# Side-chain replacements in a nanobody against an EthD domain-containing protein

The target, an EthD domain-containing protein: MTVNATVLYPTEADATFDLDYYLKTHMPLVSKNWSKYGLKSWQVIQYQTAPDGSKPYNIGALLTWESADGLKNALAGEEAATVFGDVPNFSNKSPIFIAGDIVGTS

The starting nanobody, numbered sequentially rather than by an antibody scheme: EVQLLESGGGEVQPGGSLRLSCAASGFTLDNHFMSWYRQAPGKQREWVSTILFPFLTQYAESVKGRFTISRDNAKNTLYLQMSSLRAEDTAVYYCARAKPGITSYKSPGGYDVWGQGTLVTVKP

In silico complex, binder last:
């Protein structure tokens, strides 16, 4: 069963995020290191202000995986050090990481 | 100035528990790989556990199920909760900060800041 992993970077007054680096360097690095574990695709979202006026997150990445085991193996593998060790090159804030089964599509 | 300062070591009976702390100053913990290492007398420094963010933790096989690495970003402090302690856990325990771009968290050469260590002694 395919799964989604969602990575979110917070909106904060002192948060910085280098989107060009993220798109041109980091996400290709993610694909290179994690395709063998079944990473199928990614989408990067630059969030808008929500209808209630809040914007809790600035940037998100949606990663689609062939299986939950693939995602688990990627997080447990040696490559995770490379992928997450790159975060300081584009963000001064820790991401939030959530994941789950894709239980519906249109 | 970047520093790491361990505390919480001491003497404990077999099967006992200790919580080690590592206070960081001069940088924020929150997006660095942080590790615990230990060194028993006459042995090489040994990797114990690594944390990057709360969702990415790894443990040496010898400590899995007994030790828990965690951190408190508000206090800028790394922790190692040790339980079911054994004689072979006797060592000086060190915390360490990974260099940017680390490719292996189990190699001490990948770390650029080390604490002074805190001694844990498990009595026979």
């Amino acid at each position: 069963m395919t799964v989604n992993a969602t990575v979110l970077y917070p909106t904060e007054a002192d948060a910085t995020f280098d989107l060009d680096y993220y798109l041109k360097t980091h996400m290709p690095l993610v694909s290179k290191n994690w395709s063998k574990y079944g990473l199928k695709s990614w989408q990067v979202i630059q969030y808008q202000t929500a209808p209630d006026g809040s914007k809790p997150y600035n940037i998100g990445a949606l990663l689609t995986w062939e299986s939950a085991d693939g995602l688990k193996n990627a997080l447990a593998g040696e490559e995770a050090a490379t992928v997450f060790g790159d975060v300081p090159n584009f963000s001064n804030k820790s991401p939030i990481f959530i994941a789950g089964d894709i239980v519906g599509t249109s | 100035e970047v520093q790491l300062l361990e505390s919480g070591g001491g003497e404990v009976q077999p099967g006992g528990s200790l919580r080690l702390s590592c206070a960081a100053s001069g940088f924020t913990l929150d997006n660095h790989f942080m590790s615990w290492y230990r060194q028993a007398p006459g042995k090489q420094r040994e990797w114990v556990s690594t944390i990057l963010f709360p969702f990415l933790t790894q443990y040496a096989e010898s400590v899995k199920g007994r030790f828990t690495i965690s951190r408190d970003n508000a206090k800028n402090t790394l922790y190692l909760q040790m339980s079911s302690l054994r004689a072979e856990d006797t060592a000086v325990y060190y915390c360490a900060r990974a260099k940017p771009g680390i490719t292996s968290y189990k190699s001490p050469g990948g770390y650029d800041v080390w604490g002074q260590g805190t001694l844990v002694t498990v009595k026979p």

All structures and binding outcomes described here were computed, and none was measured.

## CDR1 and its target contacts

The first variant, F to I at position 33 in CDR1, was predicted to strengthen binding. F33 had rested against target A81, whereas I33 also reached F84 and G85 in the same helical region. Nearby, binder N31 gained contact with target N92 and K93, and binder H32 with target P88. The smaller, branched side chain may have let the loop settle closer. This variant became the reference, the best design so far, on which the next variant was built.

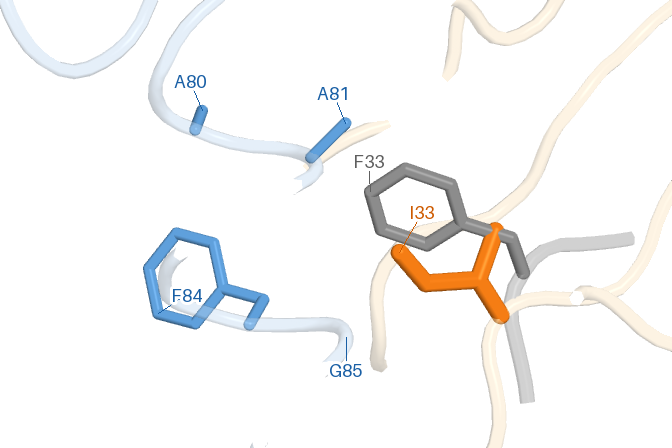
F to I at binder position 33 near target A80, A81, F84 and G85, with the old side chain gray, the new one orange and target residues blue. Here and below, any dashes link polar atoms that lie close in one sampled model; the description keeps to bonds found in a majority of the models.

Replacing D with L at position 30 gave a predicted loss. D30 had only grazed the target loop at N92, K93 and S94, and L30 lay against S94. Binder N31 traded its hydrogen bond to the target S91 backbone for bonds to the N92 and S94 backbones, while binder F55 picked up target L75. Despite these additions, a hydrophobic side chain seemed a poor match for this polar loop, and D30 stayed.

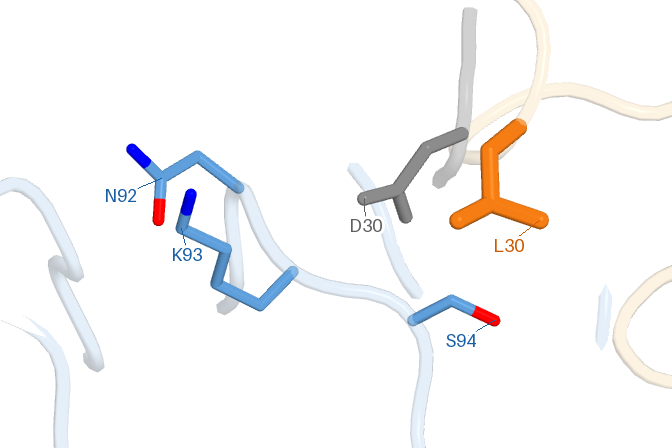
D to L at binder position 30, beside target N92, K93 and S94.

## The CDR loops around target F84

A variant pairing F to L at position 53 in CDR2 with Y to E at position 105 in CDR3 scored above the reference. L53 kept the contacts with target F84 and P95 and exchanged S94 for F97, a more hydrophobic partner. E105 only brushed target A81, where Y105 had packed, and binder D30 gained contact with target S94. This comparison could not divide the credit, and both replacements entered the reference.

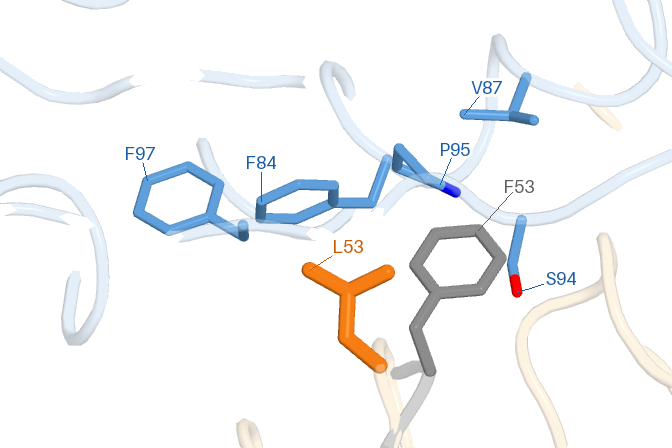
F to L at binder position 53, among target F84, V87, S94, P95 and F97.

Together, L to Y at position 53 and G to Y at position 101 were predicted to be highly damaging. In the reference, L53 sat among target F84, P95 and F97, and G101 in CDR3 formed a backbone-to-backbone hydrogen bond with target G85. The variant could not be placed reliably on the target. Either tyrosine might have caused crowding, particularly where glycine had allowed a close approach, and neither was kept.

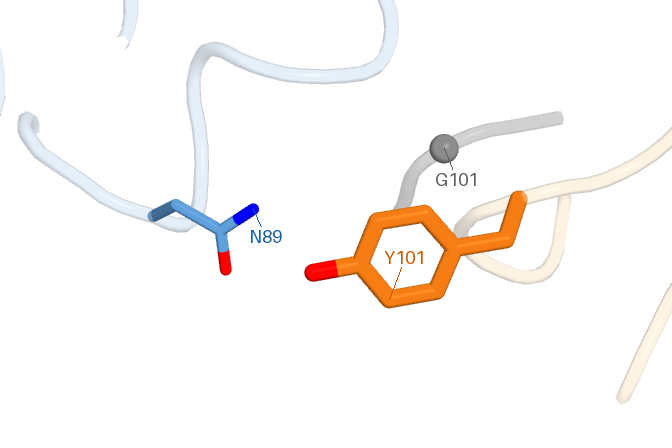
G to Y at binder position 101 near target N89, with the variant laid onto the earlier design's pose.

Changing I back to F at position 33 produced a large predicted loss. I33 had fitted against target A81, F84 and G85, but with the ring restored no dependable binding arrangement emerged. This agreed with the first variant and suggested that the helical surface left little room for an aromatic group here. The reference retained I33.

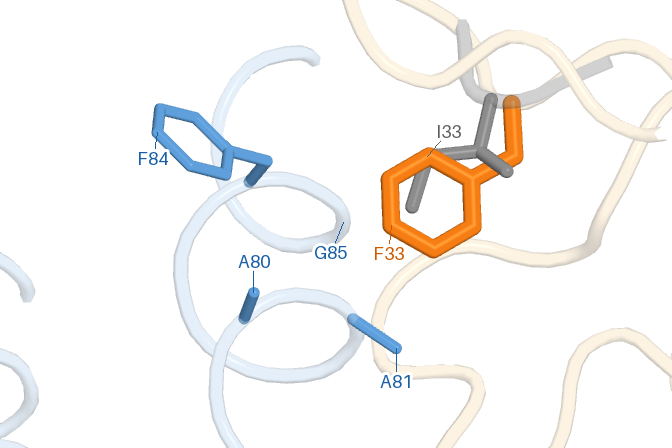
I to F at binder position 33, facing target A80, A81, F84 and G85.

The next variant combined N to Q at position 31 with I to Y at position 102, and it scored far below the reference. N31 had hydrogen-bonded to the target S91 backbone and touched N92 and K93. I102 had leaned on target A81 while its backbone hydrogen-bonded to T82. The variant's position on the target was uncertain, so its contacts could not show which enlargement was responsible. Both were dropped.

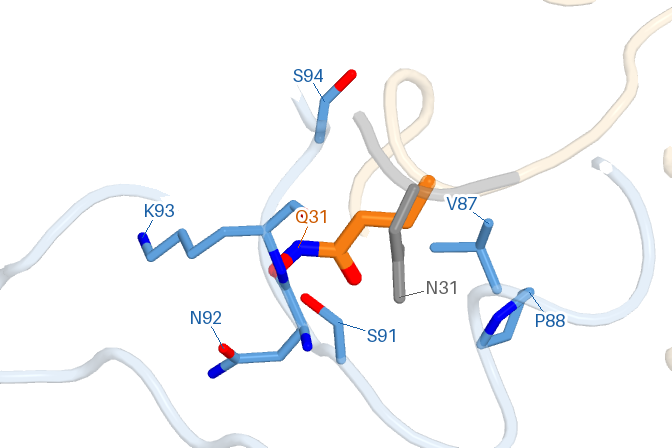
N to Q at binder position 31, with target V87, P88 and S91 through S94.

In CDR2, F to Y at position 55 together with L to V at position 56 was predicted to weaken binding greatly. Y55 scarcely reached target F97, which F55 had packed against, and the shorter V56 kept target L75 but lost F84. Binder D30 also lost its hydrogen bond to the target S94 backbone. Poorer coverage of the hydrophobic patch was a plausible cause, though the added hydroxyl could also have mattered. The reference was unchanged.

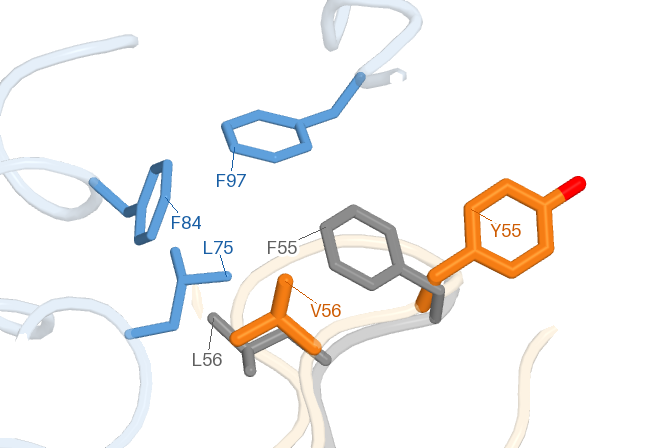
F to Y at binder position 55 and L to V at position 56, near target L75, F84 and F97.

On its own, I to V at position 33 was predicted to be neutral. Valine, a carbon shorter, held on to target F84 while giving up A81 and G85. A compact branched side chain against F84 was apparently enough. With no advantage to the replacement, I33 remained in the reference.

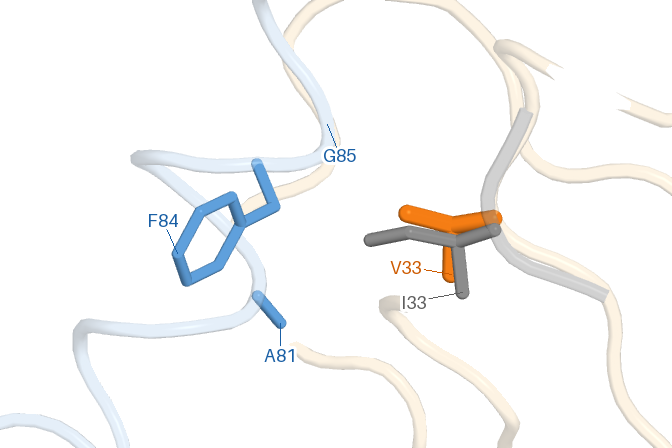
I to V at binder position 33, beside target A81, F84 and G85.

## CDR1 and the target loop from S91 to S94

Introducing N to Y at position 31 alongside G to L at position 101 was predicted to be strongly deleterious. Both original residues had hydrogen-bonded to the target backbone, N31 at S91 and G101 at G85. No credible complex was obtained for the variant. Added bulk at either close approach could have obstructed the fit, and neither replacement was carried forward.

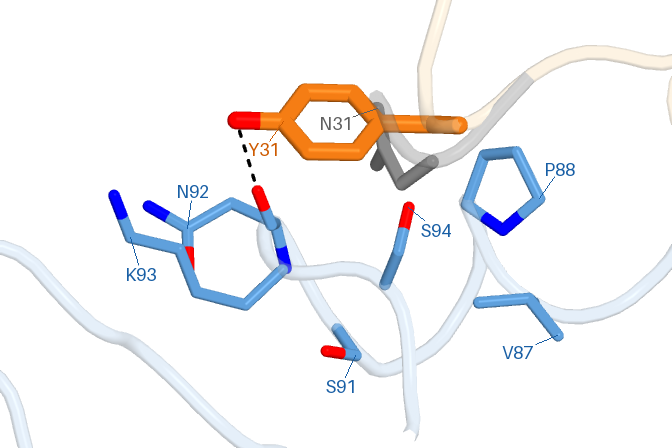
N to Y at binder position 31, near target V87, P88 and S91 through S94.

D to N at position 30, made with N to Q at position 31, brought a large predicted loss. D30 had packed against target S94 and hydrogen-bonded to both its backbone and its side chain, whereas N30 bonded to S94 only through its own backbone. Q31 bonded to the target backbone at N92 instead of S91 and lost K93, while binder E105 gained contact with target A81. The polar network seemed sensitive to charge, side-chain length or both, so even these chemically similar residues were poor substitutes as a pair. D30 and N31 stayed.

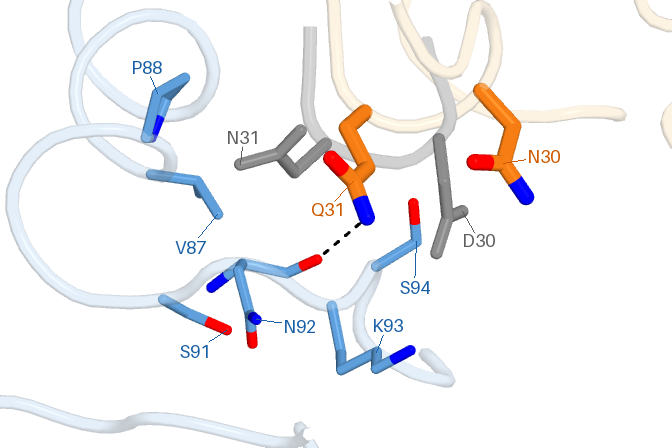
D to N at binder position 30 and N to Q at position 31, with target V87, P88 and S91 through S94.

## The target surface from E78 to F97

Combining I to V at position 33 with T to K at position 103 was predicted to be beneficial. V33 again touched target F84 without A81 or G85, and K103 in CDR3, like T103, made only glancing contact with target E78 and T82. Because V33 alone had been neutral in the same reference, the gain pointed to lysine. Longer-range attraction to the acidic E78 was one possibility, although no salt bridge appeared. Both replacements were carried forward.

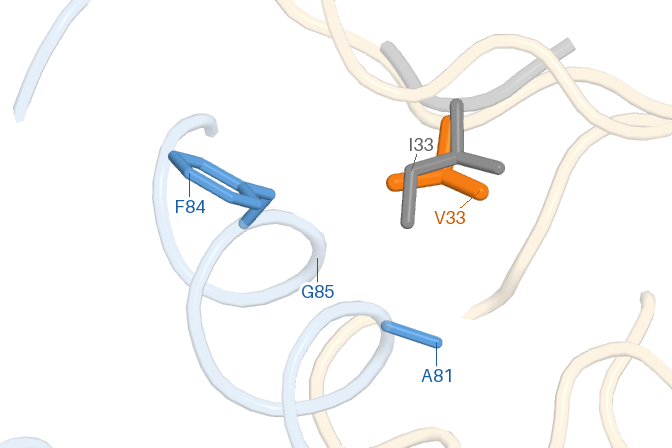
I to V at binder position 33, shown with target A81, F84 and G85.

A variant with P to S at position 54 and F to L at position 55 scored about level with the reference. P54 had no consistent target contact, and S54 just skimmed target S94. L55 kept target F97 and added F84, but binder L53 lost F97 and binder D30 lost its hydrogen bond to the target S94 side chain. These shifts may have offset each other, and the pair was not adopted.

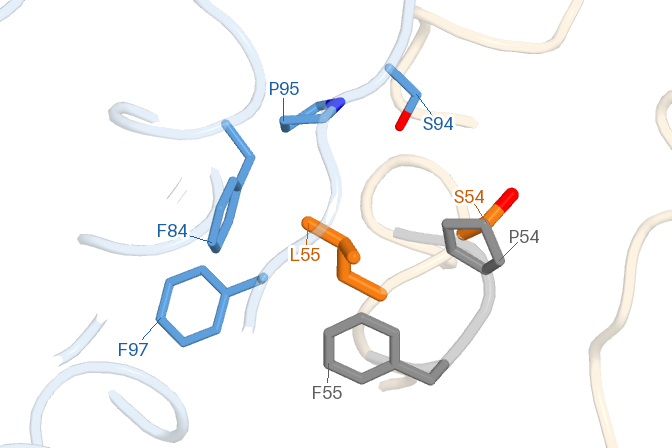
P to S at binder position 54 and F to L at position 55, near target F84, S94, P95 and F97.

Returning from E to Y at position 105 was predicted to weaken binding. E105 had lain at the fringe of target E78 and A81, whereas tyrosine packed against A81. The contacts did not explain why the closer fit fared worse. The result did suggest that glutamate had contributed when it arrived with L53, and E105 was kept.

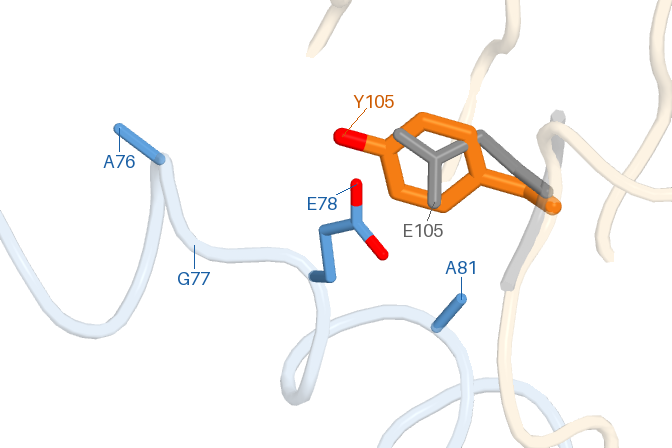
E to Y at binder position 105, beside target A76, G77, E78 and A81.

Replacing F with T at position 55 was predicted to be advantageous. F55 had rested on target F97, while the small, polar T55 had no persistent partner. The new contacts lay elsewhere: binder D30 met target K93, framework R71 of the binder hydrogen-bonded to target S94, and binder S104 hydrogen-bonded to target E78. Removing the ring may have let the nanobody seat itself better across the site. This variant became the reference.

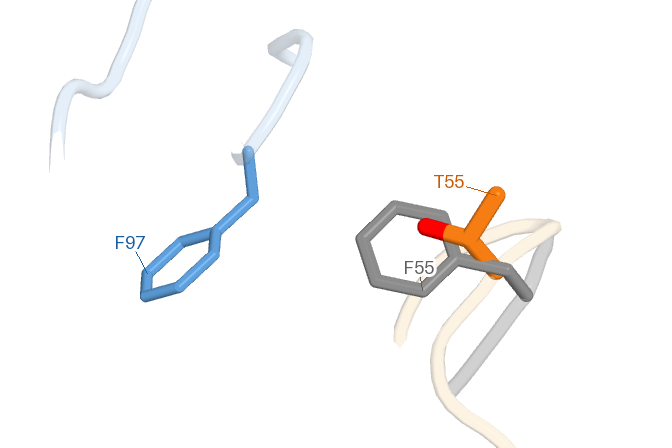
F to T at binder position 55, next to target F97.

## CDR1 between the target helix and loop

N to P at position 31 was predicted to be tolerated, scoring about the same as the reference. Proline gave up the hydrogen bond to the target S91 backbone, kept N92 and K93, and added contact with V87, P88 and S94. Broader packing apparently compensated, so that hydrogen bond did not look indispensable. N31 remained.

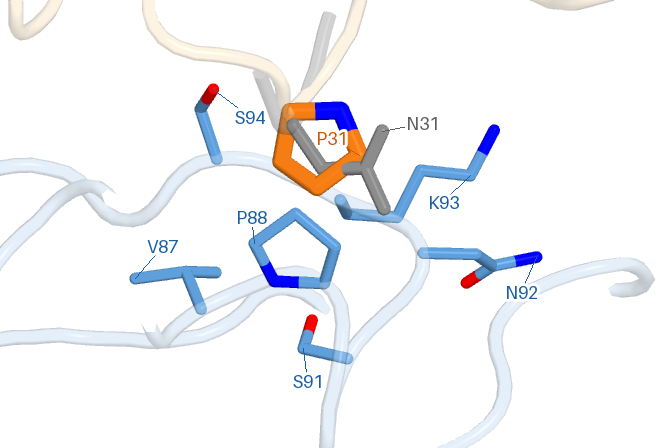
N to P at binder position 31, among target V87, P88 and S91 through S94.

With N to H at position 31 and V to Y at position 33, the variant scored far below the reference. N31 had engaged the target loop at S91 to K93, and V33 in this reference lay against target F84 and G85. The variant had no trustworthy placement. Crowding by Y33 would fit the results with phenylalanine there, although H31 was never tested alone. Neither was retained.

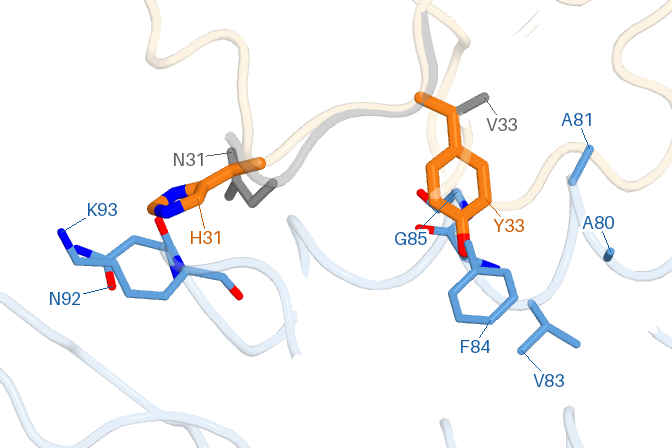
N to H at binder position 31 and V to Y at position 33, laid onto the earlier design's pose near target A80, A81, V83, F84, G85, N92 and K93.

## The whole interface

The best design overall was the variant that introduced T55. It differed from the start by carrying V33, L53, T55, K103 and E105, and it showed a large predicted gain with a confidently modelled interface.

Its sequence: EVQLLESGGGEVQPGGSLRLSCAASGFTLDNHVMSWYRQAPGKQREWVSTILLPTLTQYAESVKGRFTISRDNAKNTLYLQMSSLRAEDTAVYYCARAKPGIKSEKSPGGYDVWGQGTLVTVKP

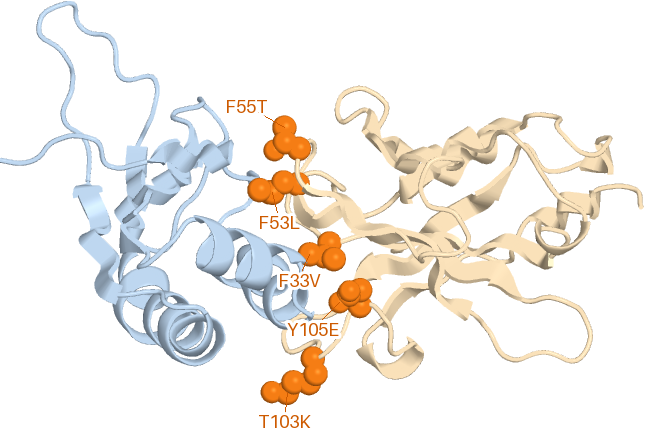
The final complex, with the target pale blue, the binder pale orange and the side chains that differ from the start as orange spheres.

The predictions favored an aliphatic core around target F84, supplied by binder V33, L52, L53 and L56 and extending to target L75, A81, P95 and F97. Position 33 did best with compact, branched valine or isoleucine. Position 55 did better with threonine than phenylalanine, even at the cost of a direct contact.

Along the target loop from S91 to S94, they favored hydrogen bonding by aspartate at binder position 30, with asparagine or proline at 31. Binder R71 supported this edge, while binder H32 and P100 covered target P88 and N89. In CDR3, I102 lay against target A81 and bonded through its backbone to T82, and S104 bonded to target E78. The charged binder residues K103 and E105 were preferred despite making little contact.

The predictions argued against an aromatic ring at binder position 33, leucine at 30 and tyrosine at 105. Larger residues at 31, 101 or 102, tyrosine at 53 or 55, asparagine at 30 and valine at 56 also appeared in large predicted losses, but only in paired replacements, so their individual effects remained uncertain. Overall, the predictions favored modestly sized hydrophobic side chains against the target's helical surface, with well-placed polar groups on either side.